# Nanobody contacts with transcription elongation factor GreA

The target is transcription elongation factor GreA from Planctomycetota.

Target sequence: MDETQKSPADCGRIDEEQAAMADDRIPMTREGYDKKKAELDQMQNVEMIEITKRVATARDLGDLSENAEYHAAREDQGMLEARINMLRYQLSRAYIIDKDTLPTDSIAFGSRVKVKDLDMGEEEVFELVGPGQENPDKNRILTSSPIAQGLLGKKKGDKVEIQVPRGVIRFKVLEISVADLD

Starting nanobody, numbered sequentially along the chain like the target: QVQLQESGGGLVQAGDSLRLSCAASGRPISRYSIGWFRQAPGKEREFVAGIILLLDITHYADFVKGRFTISRDNVKNTVYLQMNSLKPEDTAVYYCAARRGYNASIETGKYAYWGQGTQVTVSS

Structure prediction before any mutation:
Amino acid sequence: MDETQKSPADCGRIDEEQAAMADDRIPMTREGYDKKKAELDQMQNVEMIEITKRVATARDLGDLSENAEYHAAREDQGMLEARINMLRYQLSRAYIIDKDTLPTDSIAFGSRVKVKDLDMGEEEVFELVGPGQENPDKNRILTSSPIAQGLLGKKKGDKVEIQVPRGVIRFKVLEISVADLD
Amino acid sequence: QVQLQESGGGLVQAGDSLRLSCAASGRPISRYSIGWFRQAPGKEREFVAGIILLLDITHYADFVKGRFTISRDNVKNTVYLQMNSLKPEDTAVYYCAARRGYNASIETGKYAYWGQGTQVTVSS
Repeated sequence: MDETQKSPADCGRIDEEQAAMADDRIPMTREGYDKKKAELDQMQNVEMIEITKRVATARDLGDLSENAEYHAAREDQGMLEARINMLRYQLSRAYIIDKDTLPTDSIAFGSRVKVKDLDMGEEEVFELVGPGQENPDKNRILTSSPIAQGLLGKKKGDKVEIQVPRGVIRFKVLEISVADLD
Repeated sequence: QVQLQESGGGLVQAGDSLRLSCAASGRPISRYSIGWFRQAPGKEREFVAGIILLLDITHYADFVKGRFTISRDNVKNTVYLQMNSLKPEDTAVYYCAARRGYNASIETGKYAYWGQGTQVTVSS
């Protein structure tokens, strides 16, 4: 285990980062971070300006019929503000991962994990992510979730039993790789 | 193999409520994910709501969140969709579908077992 701290660009794997990072960091590649930053800049510098002009124009038309367009424009503005705030949060919590240095011998933040479901006899794939990146449709689960908590720290070949609200899940870890962080 | 049958559809007025049932047979559904989908005439089948039964986790499409509630009765091997404040736009054939595993999905191709569907018609 590497005991030396590294710069964000060289982020390795150290014990204090694992212990401190469970739910507070969002893993990204450098490329993924740069893409999200550009998206944020576009939203702030182009889209927000345009929606703000739309709101002002709707207000200036000055009739009861314009109230519906004004309210629609304000709703759109609020939705854009929420998206901007989510991107800011994600970028402020970003943990840059170099996929070439990420360990694949144990399950960690940012892992893609293939398991055998010992009860159902089928394979499942999970990606362990942080707040704002969860996506049930893509099996992206929070590291705080019961399944992720049961998988963290496990190695290829391990059998895992996970208590869940309505029973027990039994997995065998088949493969560990790096999640699609973009 | 699990077999699914929807019921509870019908003709109602805007603002009314309906409860759809998805009765399963052949196998207990406790280790399945159940999804509700709908298909309006001329449109593709779209995700409405889902439940991962073992994890007790529910998911809702943005357009129905707050109006619909999914629930289950494990003894009857049945999943329900309570639909409140119905709108004419909710008119569709509603299907339930099942997949094994611990995930919900909005993609129809992820579900191996499908019911026959039940018609819901909401008039203004």

All structures and binding outcomes described here are computational predictions, and none comes from an assay.

## Contacts across the three binding loops

The first step changes Leu55 to Val in the binder's CDR2. Predicted affinity declines from that of the parent sequence, the best design so far and the one on which each step builds. Leu55 rests against target Val164, whereas the variant cannot be placed on the target with confidence. Valine is also hydrophobic, but it is shorter and branches next to the backbone, so it may fail to reach the same surface.

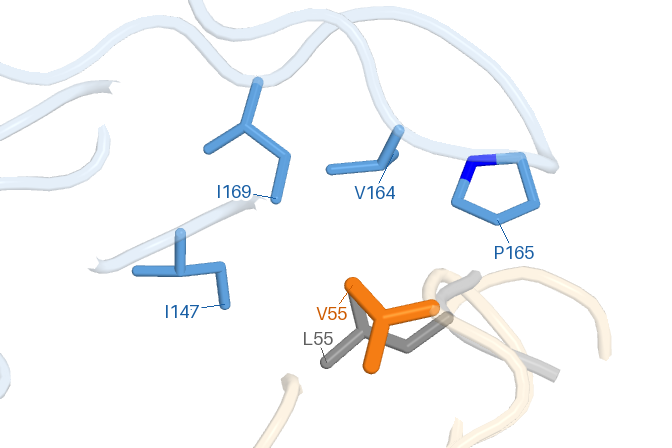
Leu55 to Val beside target Ile147, Val164, Pro165 and Ile169, with the old side chain in gray, the new one in orange and target residues in blue. Here and below, any dashes link polar atoms that lie close in one sampled model; the discussion ignores those that don't recur across predictions.

The next replacement is Asn103 to Gln in the binder's CDR3, and the outcome is no real change in predicted binding. Asparagine makes a hydrogen bond to target Asn139. The longer glutamine keeps that bond and also packs against target Phe126 and Asn139. The position appears to have room for a longer side chain, although the added contact brings no evident benefit. The parent sequence keeps asparagine.

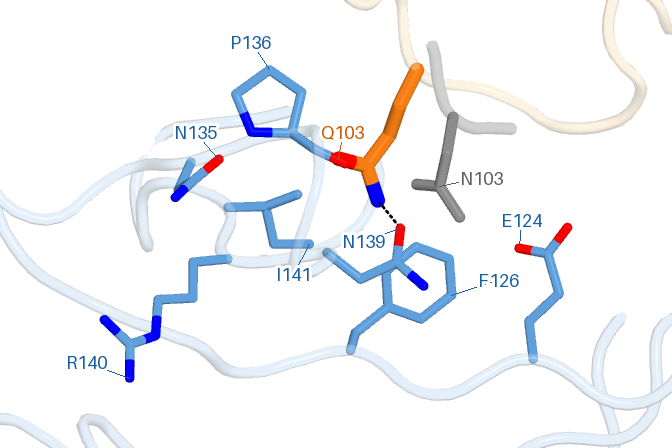
Asn103 to Gln, with target residues including Glu124, Phe126 and Asn139.

In CDR1, binder Arg31 is changed to Lys, and predicted affinity goes down. The arginine lies against target Asp119 and Met120, forms a salt bridge with Asp119 and donates a hydrogen bond to the backbone of target Val168. The lysine variant has no dependable modelled pose. Lysine preserves the charge, but its single amino group probably cannot serve both polar partners as the broad guanidinium group does.

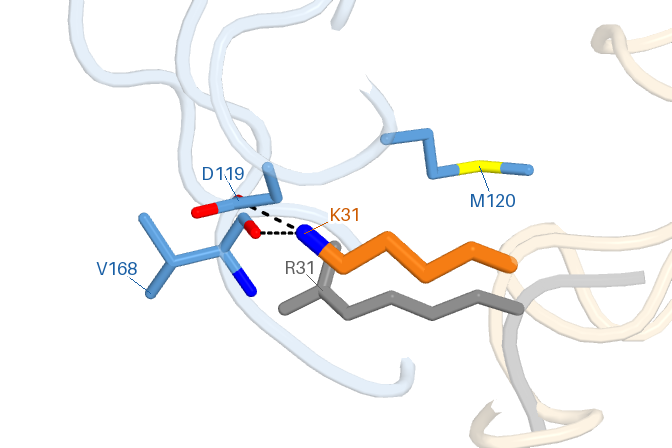
Arg31 to Lys beside target Asp119, Met120 and Val168.

Binder Leu55 is next changed to Trp. Against the parent sequence, the predicted result is a loss. The leucine's contact with target Val164 gives way to a complex whose arrangement is uncertain. Since both a smaller and a much larger hydrophobic residue fare worse, the site seems to select for shape as well as for nonpolar character. Leucine stays.

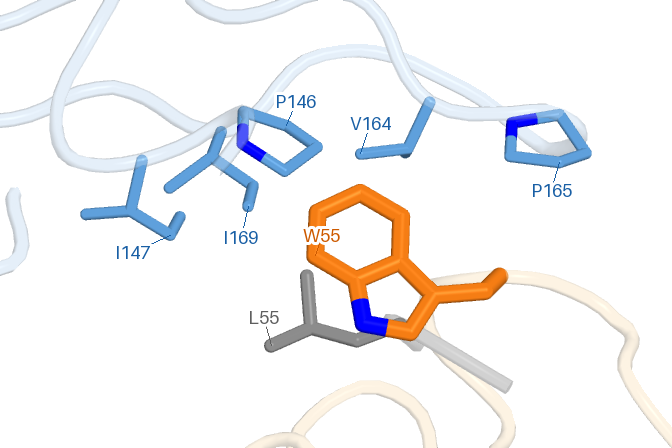
Leu55 to Trp beside target Pro146, Ile147, Val164, Pro165 and Ile169.

## The surface around target Asp117 and Asp119

Changing Tyr102 to Arg in the binder's CDR3 brings a steep decline in predicted binding. The tyrosine packs against target Asp117, Ile147, Ile169 and Phe171 while hydrogen bonding to Asp117, an arrangement that suits a nonpolar ring with a polar tip. No reliable pose emerges with arginine. It could in principle pair with the aspartate, but it would probably bring a charge among hydrophobic side chains while removing the ring that fits them.

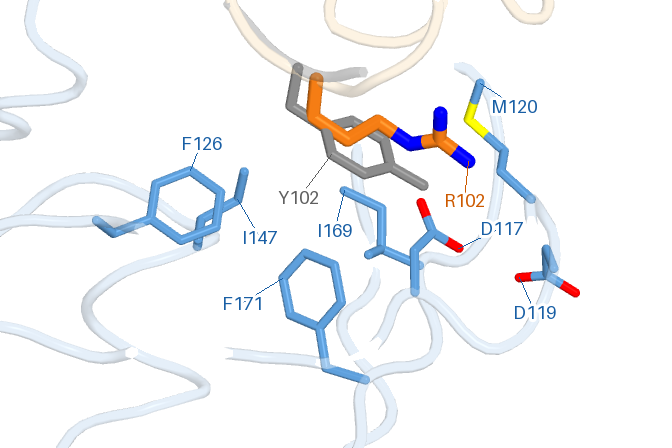
Tyr102 to Arg, laid onto the earlier design's pose, with target residues including Asp117, Ile147, Ile169 and Phe171.

The following step changes binder Arg31 to Ile, and predicted affinity falls far below that of the parent sequence. The variant's position on the target is unresolved. Isoleucine might offer some nonpolar contact to target Met120, but its side chain can form neither the salt bridge to target Asp119 nor the hydrogen bond to the Val168 backbone. Losing both is a likely reason for the size of the drop.

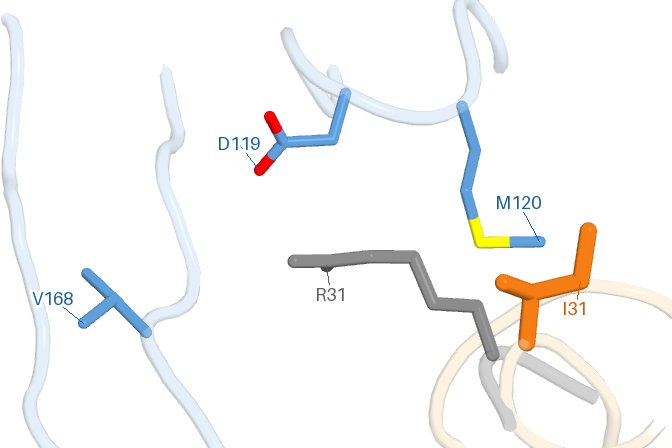
Arg31 to Ile, laid onto the earlier design's pose, beside target Asp119, Met120 and Val168.

The outcome of changing binder Arg31 to Gln is a loss of predicted binding, again without a well-defined complex. Glutamine can donate hydrogen bonds, but it is shorter than arginine and has no charge to offer target Asp119. Together, the three replacements suggest that this site needs arginine's combination of reach, charge and hydrogen bonding. The parent sequence is still the starting design.

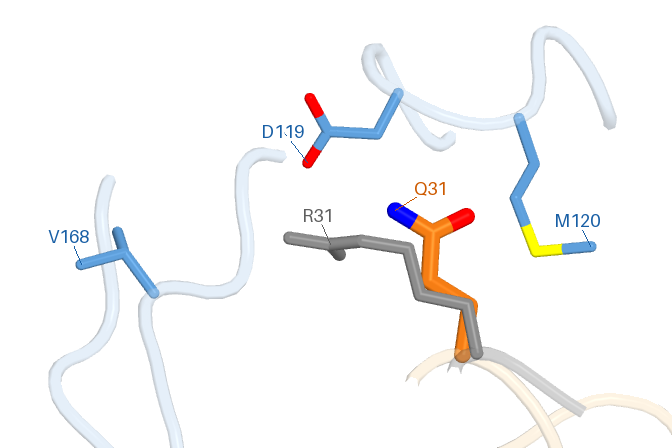
Arg31 to Gln beside target Asp119, Met120 and Val168.

## The target's Asp137 loop and the charged contacts

With Ala104 changed to Val in the binder's CDR3, predicted affinity goes up. Both residues only graze target Pro136 and Asp137, so the local contacts do not explain the gain. Elsewhere, binder Tyr32 comes to pack against target Met120. The branched valine may subtly alter how the loop and the whole binder sit, though this is conjecture. Val104 enters the parent sequence.

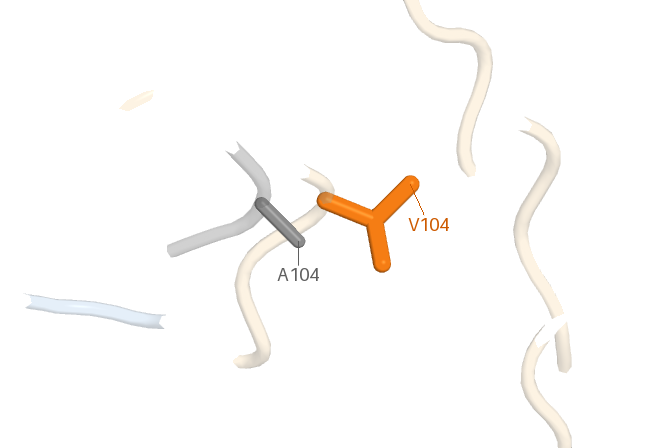
Ala104 to Val, with no target residue close enough to be drawn.

Two residues along, binder Ile106 is changed to Thr, and the predicted result is level with the parent sequence. Isoleucine hydrogen bonds to target Asp137 through its backbone. Threonine keeps this bond and adds another to the same aspartate. A hydrogen bond at a loop edge may do little more than replace one to water, which could account for the lack of benefit. Isoleucine is retained.

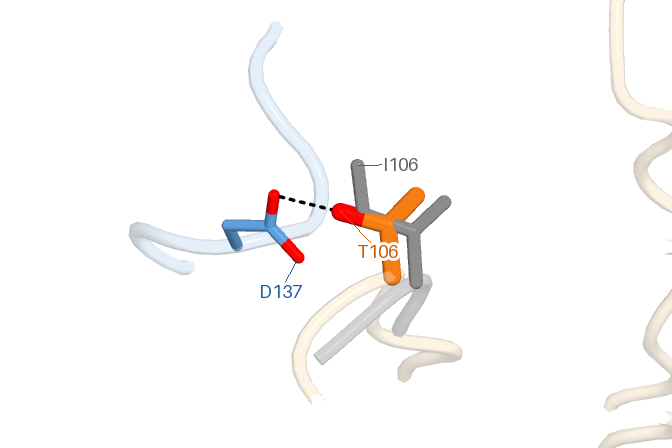
Ile106 to Thr beside target Asp137.

Changing Asp56 to Ser in the binder's CDR2 leads to a decline in predicted binding. The aspartate packs against target Arg166 and forms a salt bridge with it. Serine manages only a hydrogen bond, and binder Tyr32 also loses its packing on target Met120. A neutral hydroxyl seems a poor substitute for the negative charge, perhaps especially because binder Arg72 places another positive charge close to target Arg166. Asp56 remains.

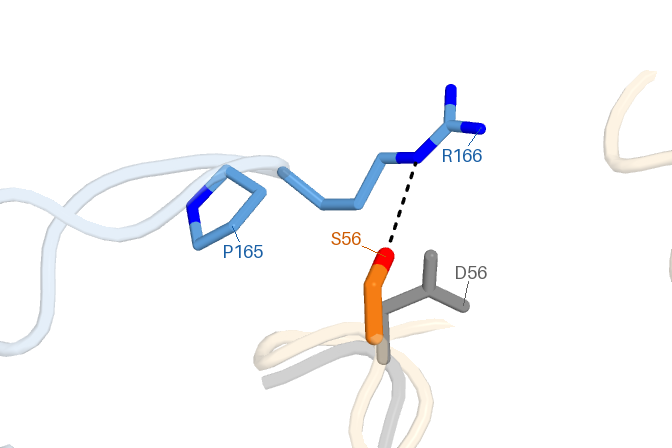
Asp56 to Ser beside target Pro165 and Arg166.

The next step changes Arg100 to Lys in the binder's CDR3, and predicted affinity improves on the parent sequence. Both side chains pack against target Met120 and Glu122 and form a salt bridge with Glu122, so the contacts leave the improvement unexplained. The slimmer lysine may simply fit more easily. The same exchange is unfavorable at binder position 31, a reminder that a conservative replacement depends on its setting. Lys100 is carried forward with Val104.

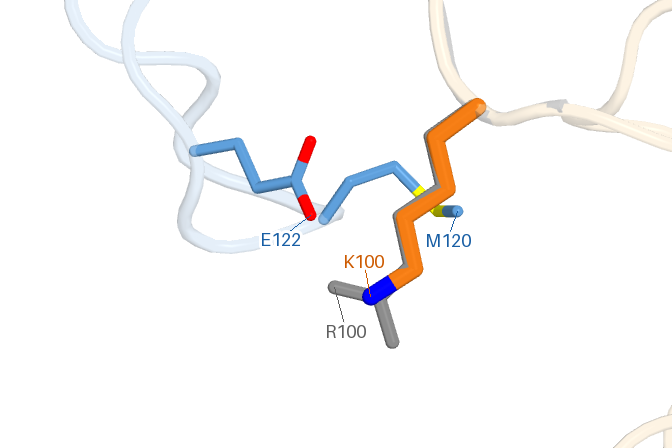
Arg100 to Lys beside target Met120 and Glu122.

Binder Leu55 to Val is then tried on this updated parent sequence, and the outcome is a large loss of predicted binding. As before, leucine packs on target Val164 and the valine variant finds no convincing placement. The changes in CDR3 do not appear to relieve the need for leucine's length and shape, so it is kept.

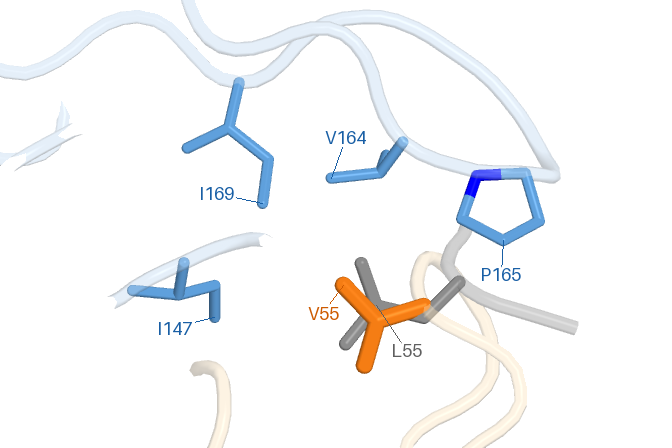
Leu55 to Val in the updated parent sequence, beside target Ile147, Val164, Pro165 and Ile169.

## CDR1, CDR3 and their neighbors

The next step combines three replacements in the binder: Arg31 to Glu, Tyr102 to Val and Ser105 to Tyr. Predicted affinity goes down sharply, and no trustworthy pose is found. Glutamate puts a negative charge where arginine pairs with target Asp119. Valine lacks both the ring that packs on target Ile147, Ile169 and Phe171 and the hydroxyl that can bond to target Asp117. At position 105, a bulky tyrosine displaces a serine that hydrogen bonds to target Asp137. Earlier steps make positions 31 and 102 plausible causes, but the loss cannot be assigned to any one replacement, and none is kept.

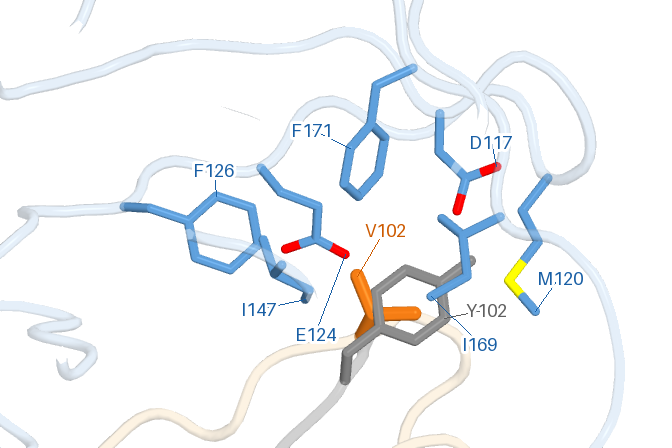
Tyr102 to Val, with target residues including Asp117, Ile147, Ile169 and Phe171.

Another step changes binder Pro28 to Gly, Lys100 to Tyr and Asn103 to Leu together. Compared with the parent sequence, the predicted result is a gain. In CDR1, Pro28 has no steady contact with the target, and glycine only brushes target Met120. Tyr100 gives up lysine's salt bridge with target Glu122, but packs across target Asp117, Met120, Glu122 and Glu124 and hydrogen bonds to Asp117. Leu103 trades asparagine's hydrogen bonds to target Asn139 and the Pro136 backbone for packing against target Glu124, Phe126 and Asn139.

Other contacts shift as well. Binder Tyr102 gains a backbone hydrogen bond to target Glu124 and packing on Phe126, while ceasing to pack on Asp117. Binder Asn74, in the framework, forms a hydrogen bond to target Arg166. Binder Tyr32 no longer packs on target Met120, and binder Ser105 loses its bond to target Asp137. Broader packing of CDR3 against the target's strands may outweigh the polar contacts surrendered, although no replacement is tested alone. All three join the parent sequence.

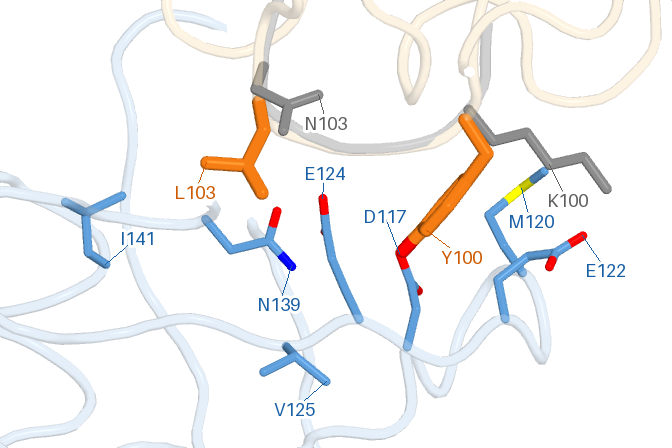
Lys100 to Tyr and Asn103 to Leu, with target residues including Asp117, Met120, Glu122, Glu124 and Asn139.

Changing Leu53 to Ile in the binder's CDR2 produces no appreciable shift in predicted binding. Either isomer makes only glancing contact with target Arg166. Elsewhere, binder Tyr32 regains its packing on target Met120, and binder Ser105 and the Ile106 backbone hydrogen bond to target Asp137. Meanwhile, binder Tyr102 stops packing on target Phe126, as does Ile106 on Asp137. These rearrangements may offset one another or simply matter little. The parent sequence keeps leucine.

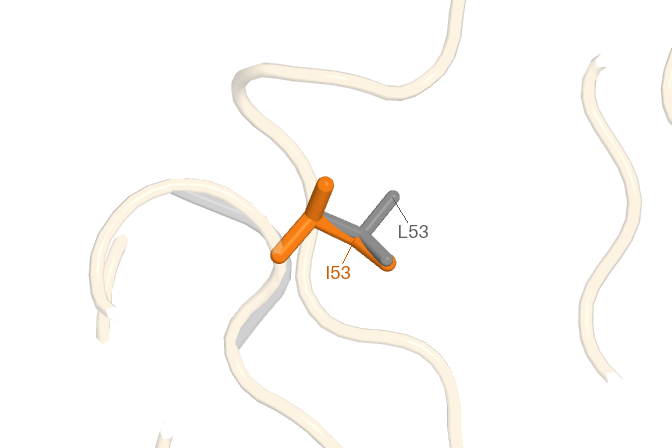
Leu53 to Ile, with no target residue close enough to be drawn.

A further step changes binder Arg27 to Trp, Tyr32 to Leu and Val104 to Ser, and predicted affinity declines from the parent sequence. Trp27 packs on target Met120, which arginine only skims, while Leu32 loses the tyrosine's light contact with that residue. Ser104 stays peripheral, grazing target Pro136 and Asp137. Binder Ser105 recovers its hydrogen bond to target Asp137, but binder Asn74 loses its bond to target Arg166, and binder Tyr100 loses both its bond and its packing with target Asp117. These losses may outweigh the new contacts, though the responsible replacement cannot be identified. None is carried forward.

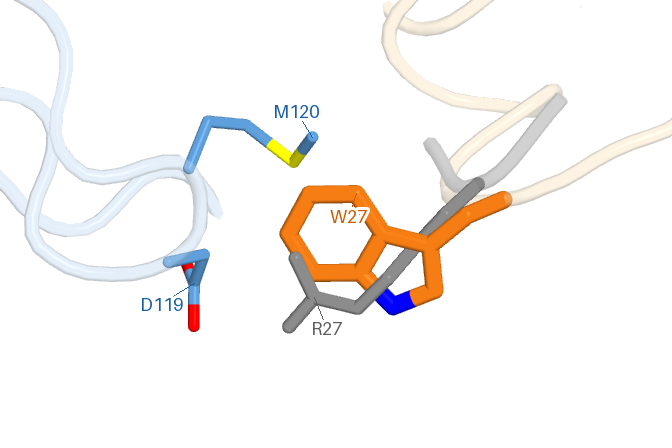
Arg27 to Trp beside target Asp119 and Met120.

## The interface as a whole

The best design is the parent sequence established in step 14, which differs from the start by Pro28 to Gly, Arg100 to Tyr, Asn103 to Leu and Ala104 to Val. Its predicted binding is far better than that of the starting nanobody, and its interface is modelled with moderate confidence.

Final sequence: QVQLQESGGGLVQAGDSLRLSCAASGRGISRYSIGWFRQAPGKEREFVAGIILLLDITHYADFVKGRFTISRDNVKNTVYLQMNSLKPEDTAVYYCAARYGYLVSIETGKYAYWGQGTQVTVSS

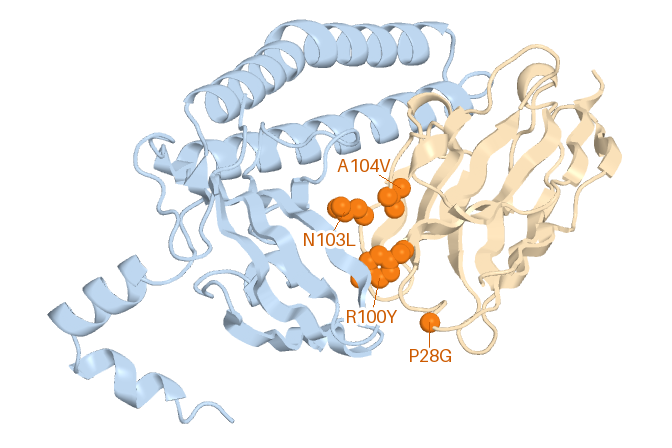
The whole final complex, with the target in pale blue, the binder in pale orange and the side chains that differ from the start as orange spheres.

The predictions favor keeping four binder residues from the starting design. Arg31 supplies a long, positively charged hydrogen-bond donor for target Asp119 and the Val168 backbone. Tyr102 lays an aromatic ring against target Phe126, Ile147, Ile169 and Phe171 and hydrogen bonds to Asp117. Leu55 offers a medium-sized hydrophobic side chain to target Ile147 and Val164, and Asp56 provides a negative charge for target Arg166. Beside these, binder Leu54 packs on target Val164, Arg166 and Ile169 and makes a backbone hydrogen bond with Arg166, although its importance is untested.

The predictions also favor valine over alanine at binder position 104, and Tyr100 and Leu103 packed against the target's strands, with the caveat that these last two are supported only together and alongside Gly28. Binder positions 53 and 106 tolerate the similarly sized residues tried, and an extra hydrogen bond to target Asp137 brings no predicted gain. What the predictions disfavor is exchanging Arg31 even for lysine, shrinking or greatly enlarging Leu55, removing the charge of Asp56, or putting a charged side chain in place of the Tyr102 ring.